Our target was a peroxiredoxin family protein from Cyclobacteriaceae.

Here is its sequence: MKLFLTFLTSISLVFLSVYSTPSISENEIEINLEKVPDFEVQTIDGQEVSLKKSIKEGKPTVVYLTASWCPMCAKNWPSLSEVYPEFKDKLNFVAVSIDPTDDATVMKKLVKEKNLTFPVAPGNPELMVKLGAKAQATTVGIDKNGNIQFMERAVMTADEFRKVFQSLIEA

And here is the minibinder we started from: QEINLSEEEKEELYANLIQMYYFYKKGGESLKEVVRKFIRQRGNPFGLTEEQMLEMLREFIREREEDEDEDEDEEQ

Modelled complex:
């Protein structure tokens, strides 16, 4: 094994131990994301999804960070298309591209070709940073008070999405 | 100096390159300065040197700007 890889493994273990010892590391993460900065996105079909409005309505907000070129993202689209209609009146949802080259024309074509049933917005790379997400294919669940309760970069089944969405509604 | 990233790590790196290019396009800083700031704020989770990250960012930009130039040079 190259010395470089061994060094990274050792560093990771040390960081894990240090964070396990300090009692406030997990609380600091929640506190840093407790007050998500306000955001507003406009979908390709002219709707608005606003965190401030969602909180005022007493509804959770789900942001799915995606990209038109993303294979891992595409594995989630069928499940999201199945699940979104079941929840559209109980939470606010938007899939937002992280790539500024995904303009409205690109994303409208994607919606048509893949028969997406959920609201879609064009590229907004600043939103990924605002939410503290690291990459596309990330689901961010924000409760009715504006706190992030779920953030995962994963391929999820329809049932897993239902559990996350239902948990946000019941919070 | 061989870089072996999983496919998931490559996708995360690609998202990071998009972010660095976006901030570079806002102006006011060199590519080197953007890379240094990114590493300072986000760390170096892929084990890449600053120089390796800068080289990857330059290649990323080259590819994206070549696509733009091709579209603009063609007449209908």
């Amino acid at each position: 094994m190259k010395l470089f890889l061994t060094f990274l493994t050792s560093i990771s273990l040390v960081f894990l131990s240090v964070y396990s010892t300090p009692s406030i590391s997990e609380n600091e993460i929640e506190i840093n994301l407790e007050k998500v900065p306000d955001f507003e996105v406009q979908t390709i079909d002219g709707q608005e999804v606003s965190l401030k409005k969602s909180i005022k309505e007493g509804k959770p907000t789900v942001v799915y960070l995606t990209a038109s070129w993303c294979p891992m993202c595409a594995k989630n689209w069928p499940s999201l298309s199945e699940v979104y209609p079941e929840f559209k009146d109980k939470l606010n949802f938007v899939a937002v591209s992280i790539d500024p080259t995904d303009d409205a024309t690109v994303m409208k074509k994607l919606v048509k070709e893949k028969n997406l049933t959920f609201p879609v917005a064009p590229g907004n790379p600043e939103l990924m940073v605002k939410l503290g997400a690291k990459a596309q294919a990330t689901t961010v669940g924000i409760d009715k008070n504006g706190n992030i309760q779920f953030m995962e970069r994963a391929v999820m089944t329809a049932d897993e999405f239902r559990k996350v969405f239902q948990s946000l509604i019941e919070a | 100096q061989e870089i072996n990233l999983s496919e998931e790590e490559k996708e995360e790196l690609y998202a990071n390159l998009i972010q660095m290019y976006y901030f570079y396009k806002k102006g006011g800083e060199s590519l080197k300065e953007v890379v240094r700031k990114f590493i300072r704020q986000r760390g170096n989770p892929f084990g890449l040197t600053e120089e390796q990250m800068l080289e990857m960012l330059r290649e990323f930009i080259r590819e994206r700007e070549e696509d733009e130039d091709e579209d603009e040079d063609e007449e209908q």

Every structure and every binding outcome you will hear about was predicted by a model, and none was measured in an assay.

We began with R64Q, in the binder's third helix. For predicted binding, it was strongly detrimental. Arg64 had formed a salt bridge with Asp99, in a target loop, and with glutamine there the model could no longer place the binder reliably. Glutamine can hydrogen bond, but it is shorter and uncharged, so the charge pairing may have been an anchor. We kept the starting design as the running best.

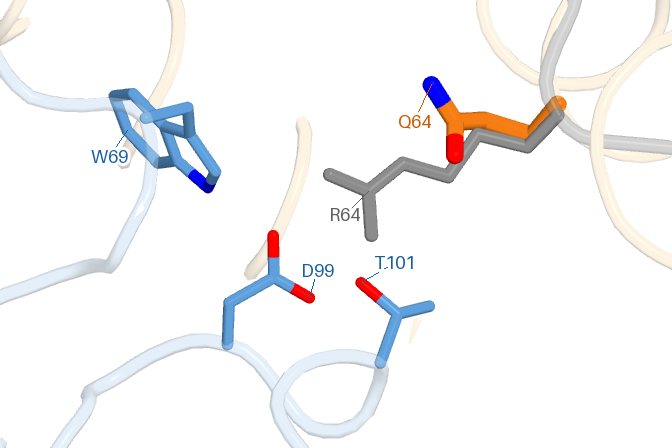
R64Q near the target's Trp69, Asp99 and Thr101, with the variant laid onto the earlier pose, the old side chain in gray, the new one in orange and target residues in blue. These views use one predicted model apiece and draw its polar contacts as dashes; the discussion ignores those that don't recur across predictions.

Next came G47A, in a binder loop, and the prediction made it a likely setback. Neither glycine nor alanine held a consistent contact with the target, yet the binder shifted. Perhaps the loop needed a backbone shape that comes more easily to glycine, but the contacts offered no explanation. Gly47 stayed.

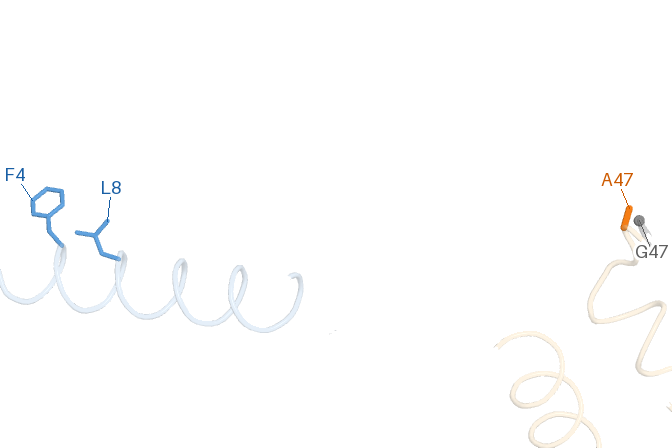
G47A, shown with the target's Phe4 and Leu8.

Round three was E12D, in the first helix, and the model flagged a possible large loss of affinity. The binder's Glu12 had only grazed the target's Ala135 and Arg153, yet with aspartate no dependable pose emerged. The charge was the same, so reach may have mattered, or aspartate's poorer fit to a helix. Such light contacts hardly accounted for so large a drop. We kept the glutamate.

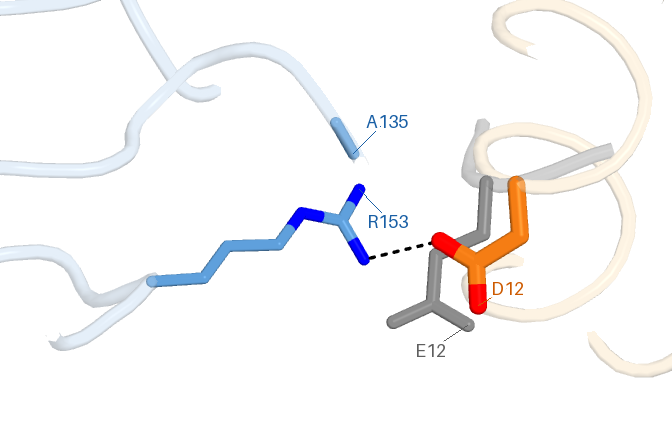
E12D, shown with the target's Ala135 and Arg153.

One turn along that helix we tried A15G, which was computed to be favorable against this target. The binder's Ala15 had rested on the target's Ala135, whereas glycine just brushed Ile98, Met128, Lys134 and Gln136, and the binder settled differently. Its Glu8 gained a backbone hydrogen bond to the target's Arg153, while its Glu11 picked up packing on Cys70 and a hydrogen bond to the Met72 backbone. Two salt bridges went, from the binder's Glu11 to Arg153 and from its Lys26 to Glu126.

Glycine usually costs a helix some stability, but here, I would infer, removing a methyl group let the helix seat better against the target's loops. A15G became the running best.

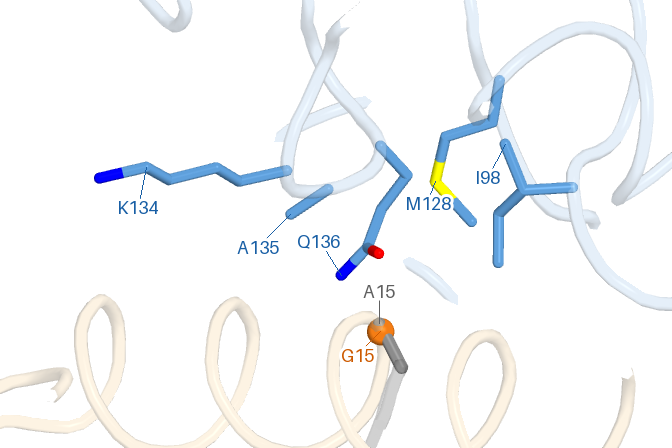
A15G, shown with the target's Ile98, Met128, Lys134, Ala135 and Gln136.

Given I18N, also in the first helix, the model expected diminished binding. The binder's Ile18 had lain against the target's Trp69, Ile98 and Asp99. Asparagine touched and hydrogen bonded to Asp99 but let go of the other two. The pose moved, and the binder's Lys26 recovered its salt bridge to Glu126. Apparently those polar gains could not pay for uncovering a tryptophan and an isoleucine, so Ile18 remained.

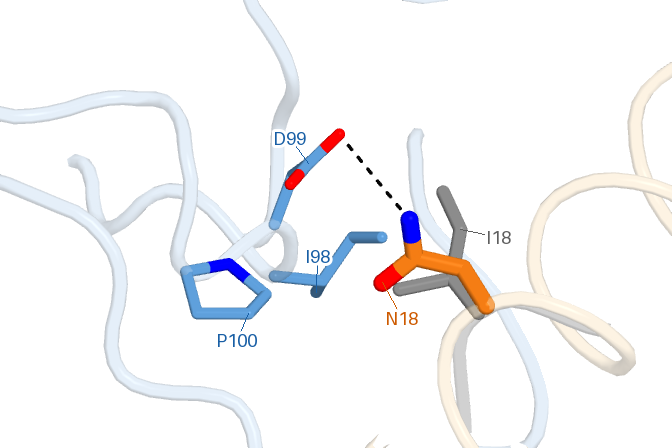
I18N beside the target's Ile98, Asp99 and Pro100, with the old binder laid onto the new pose.

We returned to position 12 with E12H. For binding to the target, it was predicted to be severely detrimental. In the running best, the binder's Glu12 now sat against the target's Ala135 and Arg153 and made a salt bridge with the arginine. With histidine, a mostly neutral ring, the model found no convincing arrangement. Put that beside the aspartate result, and the position seemed to want both negative charge and a long, flexible side chain. Glu12 stayed again.

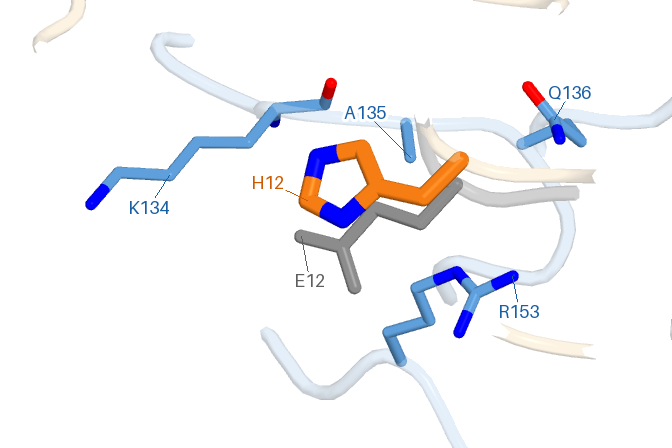
E12H, shown with the target's Lys134, Ala135, Gln136 and Arg153.

Next door, E11D was likely a setback for predicted binding. The binder's Glu11 had reached the target's Cys70 and Met72, hydrogen bonding to the Met72 backbone, while its own backbone bonded to Gln136. Aspartate kept that last bond, added another to Gln136 and formed a salt bridge with Arg153. As the binder moved, its Lys26 also paired with Glu126 again. But the hold on Cys70 and Met72 was gone, and that was probably worth more than the new pairings. We did not carry it forward.

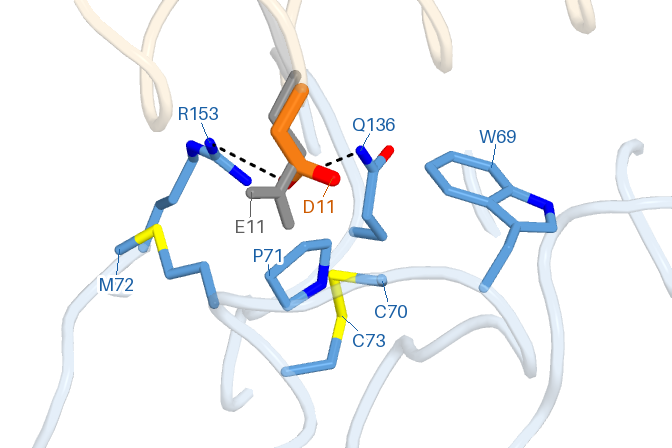
E11D, shown with the target's Cys70, Met72, Gln136 and Arg153.

Round eight, Q19N, drew a flag for a possible loss of computed affinity. Gln19, in the binder's first helix, had packed on Met128 and Val129 in a target helix. The shorter asparagine kept Met128, lost Val129 and hydrogen bonded to the backbones of Ala133 and Lys134. In the altered pose, the binder's Glu11 gained the target's Pro71 and its Glu12 paired with Lys134, but its Ile18 came off Trp69. Once more, polar gains seemed not to cover lost hydrophobic packing, and we kept Gln19.

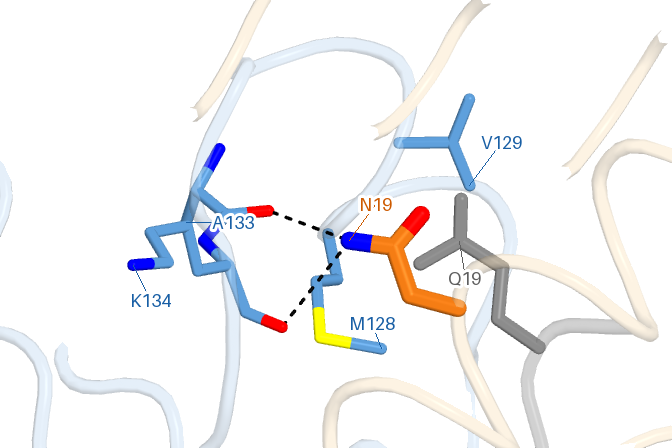
Q19N, shown with the target's Met128, Val129, Ala133 and Lys134.

Then came E11Y, which the model judged highly unfavorable for this target. Where the binder's glutamate had fitted against the target's Cys70 and Met72, tyrosine gave no trustworthy pose. An aromatic ring may be too bulky there, and it cannot reproduce the carboxylate's hydrogen bonding. With aspartate apparently too short, we stayed with Glu11.

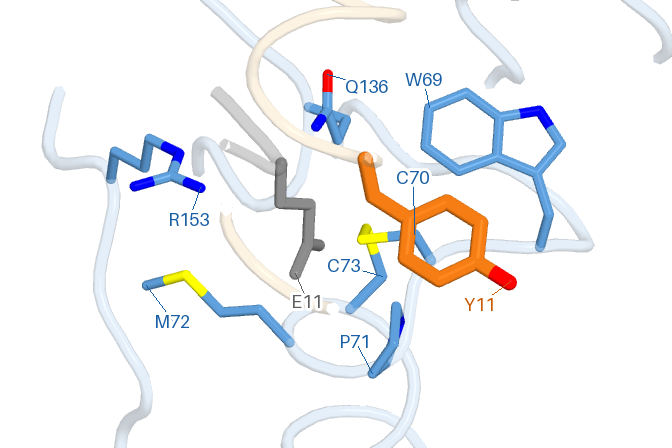
E11Y, shown with the target's Trp69, Cys70, Met72, Gln136 and Arg153.

Given N16Q, in the first helix, the model expected improved binding. The binder's Asn16 had hydrogen bonded to the backbone of the target's Lys134. Glutamine made only glancing contact with that residue, and the pose shifted. The contacts did not explain the gain, though glutamine generally suits a helix better than asparagine, which might have helped so close to the new glycine. N16Q joined A15G in the running best.

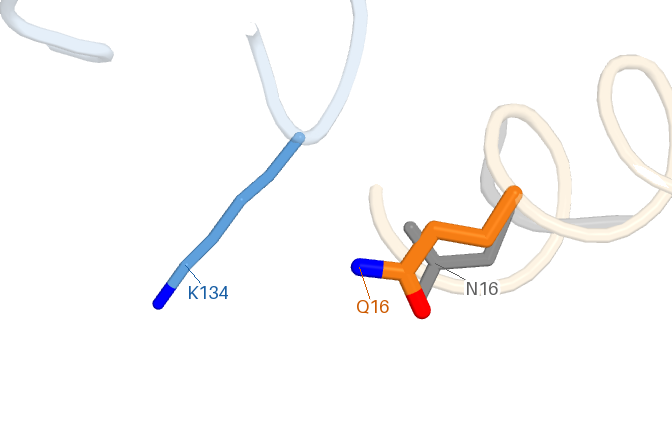
N16Q beside the target's Lys134, with the old binder laid onto the new pose.

Round eleven was E8Y, near the start of the first helix. For modelled binding, it was strongly detrimental. The binder's Glu8 had used its backbone to hydrogen bond to the target's Arg153. Tyrosine preserved that bond and added packing on Met72, but the binder moved and its Glu11 lost contact with Cys70. The trouble may have lain in that repositioning, since the local changes alone did not explain so steep a fall. We kept Glu8.

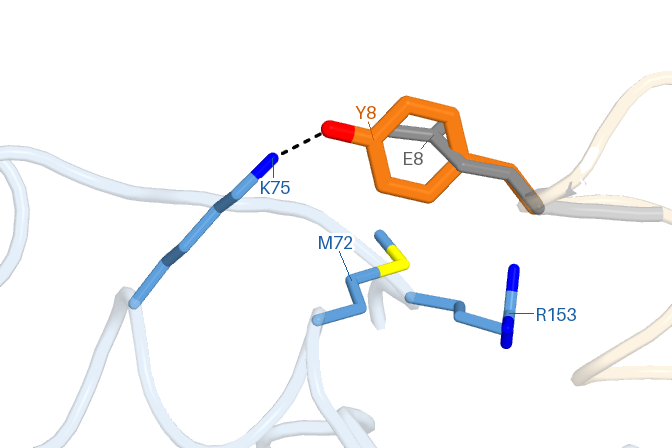
E8Y, shown with the target's Met72, Lys75 and Arg153.

In the second helix, R36Q was likely a major setback, according to the prediction. The binder's Arg36 had no persistent contact with the target, and yet with glutamine the model could not settle on a pose. The arginine may have supported the binder's own fold or its charge balance, but the interface gave no answer. Arg36 stayed.

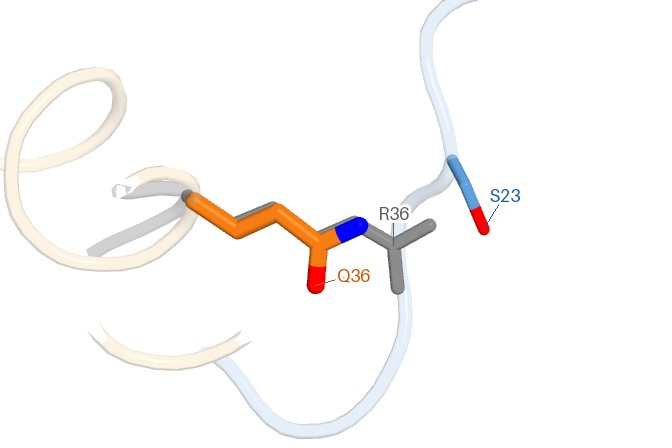
R36Q near the target's Ser23, with the variant laid onto the earlier pose.

With R64T, the model flagged a possible large affinity loss. The binder's arginine had still been paired with the target's Asp99, and threonine, like glutamine before it, left the complex without a reliable pose. Both replacements gave up length and positive charge, which strengthened the case for that salt bridge. We retained Arg64.

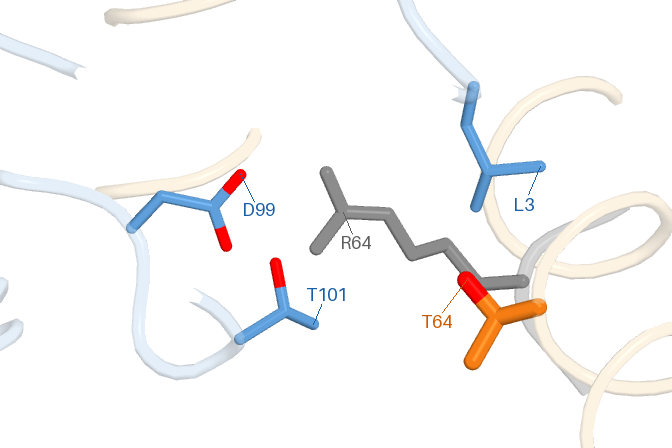
R64T near the target's Leu3, Asp99 and Thr101, with the variant laid onto the earlier pose.

Back in the second helix, Q41N had essentially no predicted effect on binding to the target. Neither amide made a lasting contact across the interface, so shortening the side chain presumably had little to disturb. The running best was unchanged.

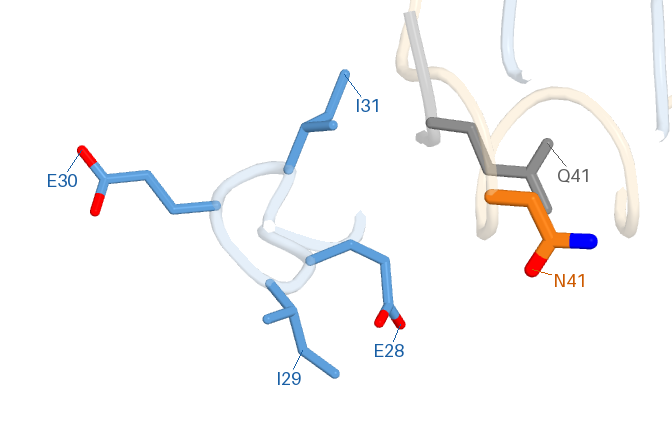
Q41N, shown with the target's Glu28, Ile29, Glu30 and Ile31.

Given R42Q, one residue along, the model expected binding to be about unaltered. The binder's Arg42 had hydrogen bonded to the backbone of the target's Ala133, while glutamine only skimmed Val129, Ala133 and Lys134. That bond, and the positive charge, therefore looked dispensable. With nothing gained, we left Arg42 in place.

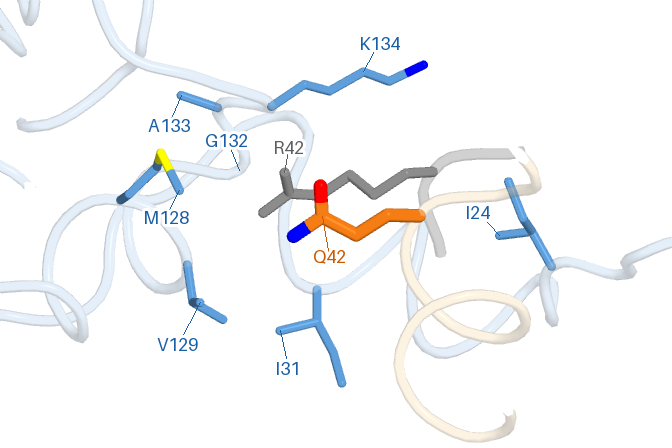
R42Q, shown with the target's Val129, Gly132, Ala133 and Lys134.

Round sixteen was F23L, toward the end of the first helix. For binding to the target, it was predicted to be beneficial. The binder's Phe23 had packed on the target's Val129, and leucine hardly reached it. However, the binder's Tyr22 now packed on Val129, its Gln19 gained a hydrogen bond to the Ala133 backbone, and its Gln1 met the target's Tyr19. My reading is that the smaller side chain left its neighbors room to engage. F23L went into the running best.

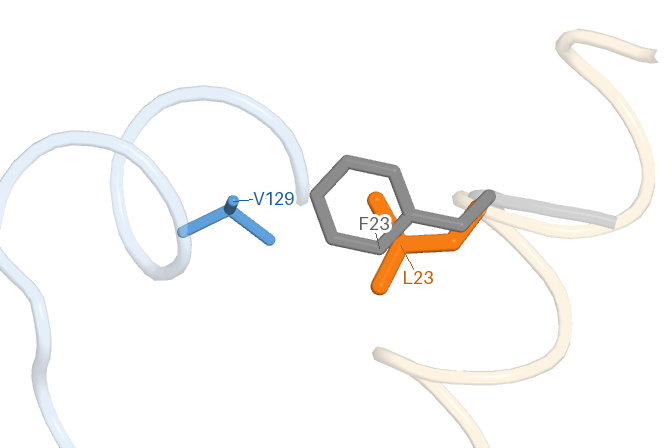
F23L beside the target's Val129, with the old binder laid onto the new pose.

On that background we tried E8Y again, and the prediction made it likely a wash. The binder's Glu8 by now packed on the target's Met72 as well as bonding through its backbone to Arg153. Tyrosine kept both contacts and added a hydrogen bond to Lys75. The binder's Glu11 gained Pro71 but lost its packing on Cys70 and Met72, and its Gln1 left Tyr19, so gains and losses may have cancelled.

Notice that this same mutation had been very costly in the model before F23L. The Cys70 contact vanished both times, so that loss could not explain the difference, although only the earlier round shifted the pose. We kept Glu8.

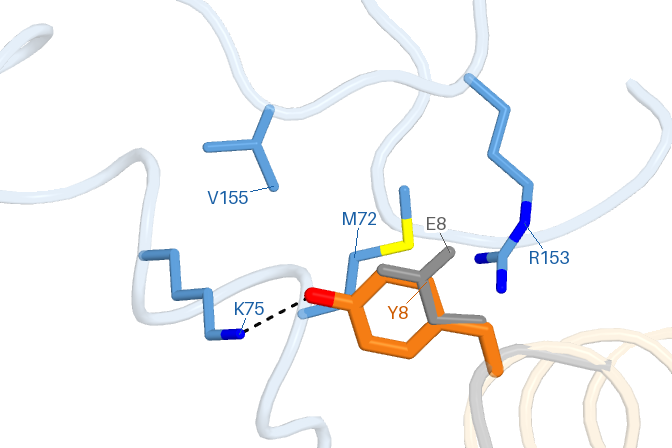
E8Y, shown with the target's Met72, Lys75, Arg153 and Val155.

That left us with an overall best carrying A15G, N16Q and F23L, predicted to bind far better than the starting design and with a confidently modelled interface.

Here is its sequence: QEINLSEEEKEELYGQLIQMYYLYKKGGESLKEVVRKFIRQRGNPFGLTEEQMLEMLREFIREREEDEDEDEDEEQ

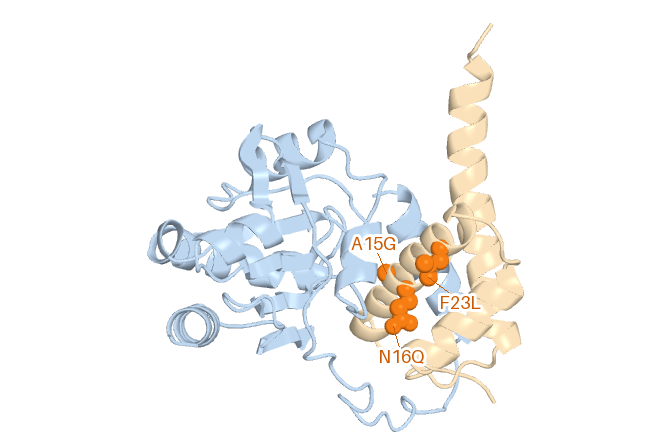
The whole final complex, with the target in pale blue, the binder in pale orange and the side chains that differ from the start as orange spheres.

So what did this target want from a binder? The predictions favored a first helix that carried most of the interface. They favored full-length glutamates at binder positions 11 and 12, one reaching the target's Cys70 and Met72 and the other pairing with Arg153. They favored a hydrophobic Ile18 against Trp69 and Ile98, and a glutamine at 19 long enough to span Met128 and Val129. From the third helix, they favored the long, positive Arg64 opposite Asp99.

Around those anchors, the model preferred less bulk at binder positions 15 and 23, with glycine and leucine, and glutamine over asparagine at 16. In the final complex, the binder's Tyr14 lay on the target's Trp69 and its Tyr22 on Pro125, Glu126 and Val129. Its Ile3, Leu13, Leu17, Leu48 and Met56 also met the target's hydrophobic N-terminal helix, though none of these seven positions was tested by mutation.

The predictions argued against shortening the anchors, putting rings at 11 or 12, or trading hydrophobic packing for extra polar bonds. They also argued for leaving the binder's Arg36 and Gly47 alone, even without evident target contacts. Positions 41 and 42 tolerated the swaps we tried, while tyrosine at 8 was at best neutral and depended on the rest of the design.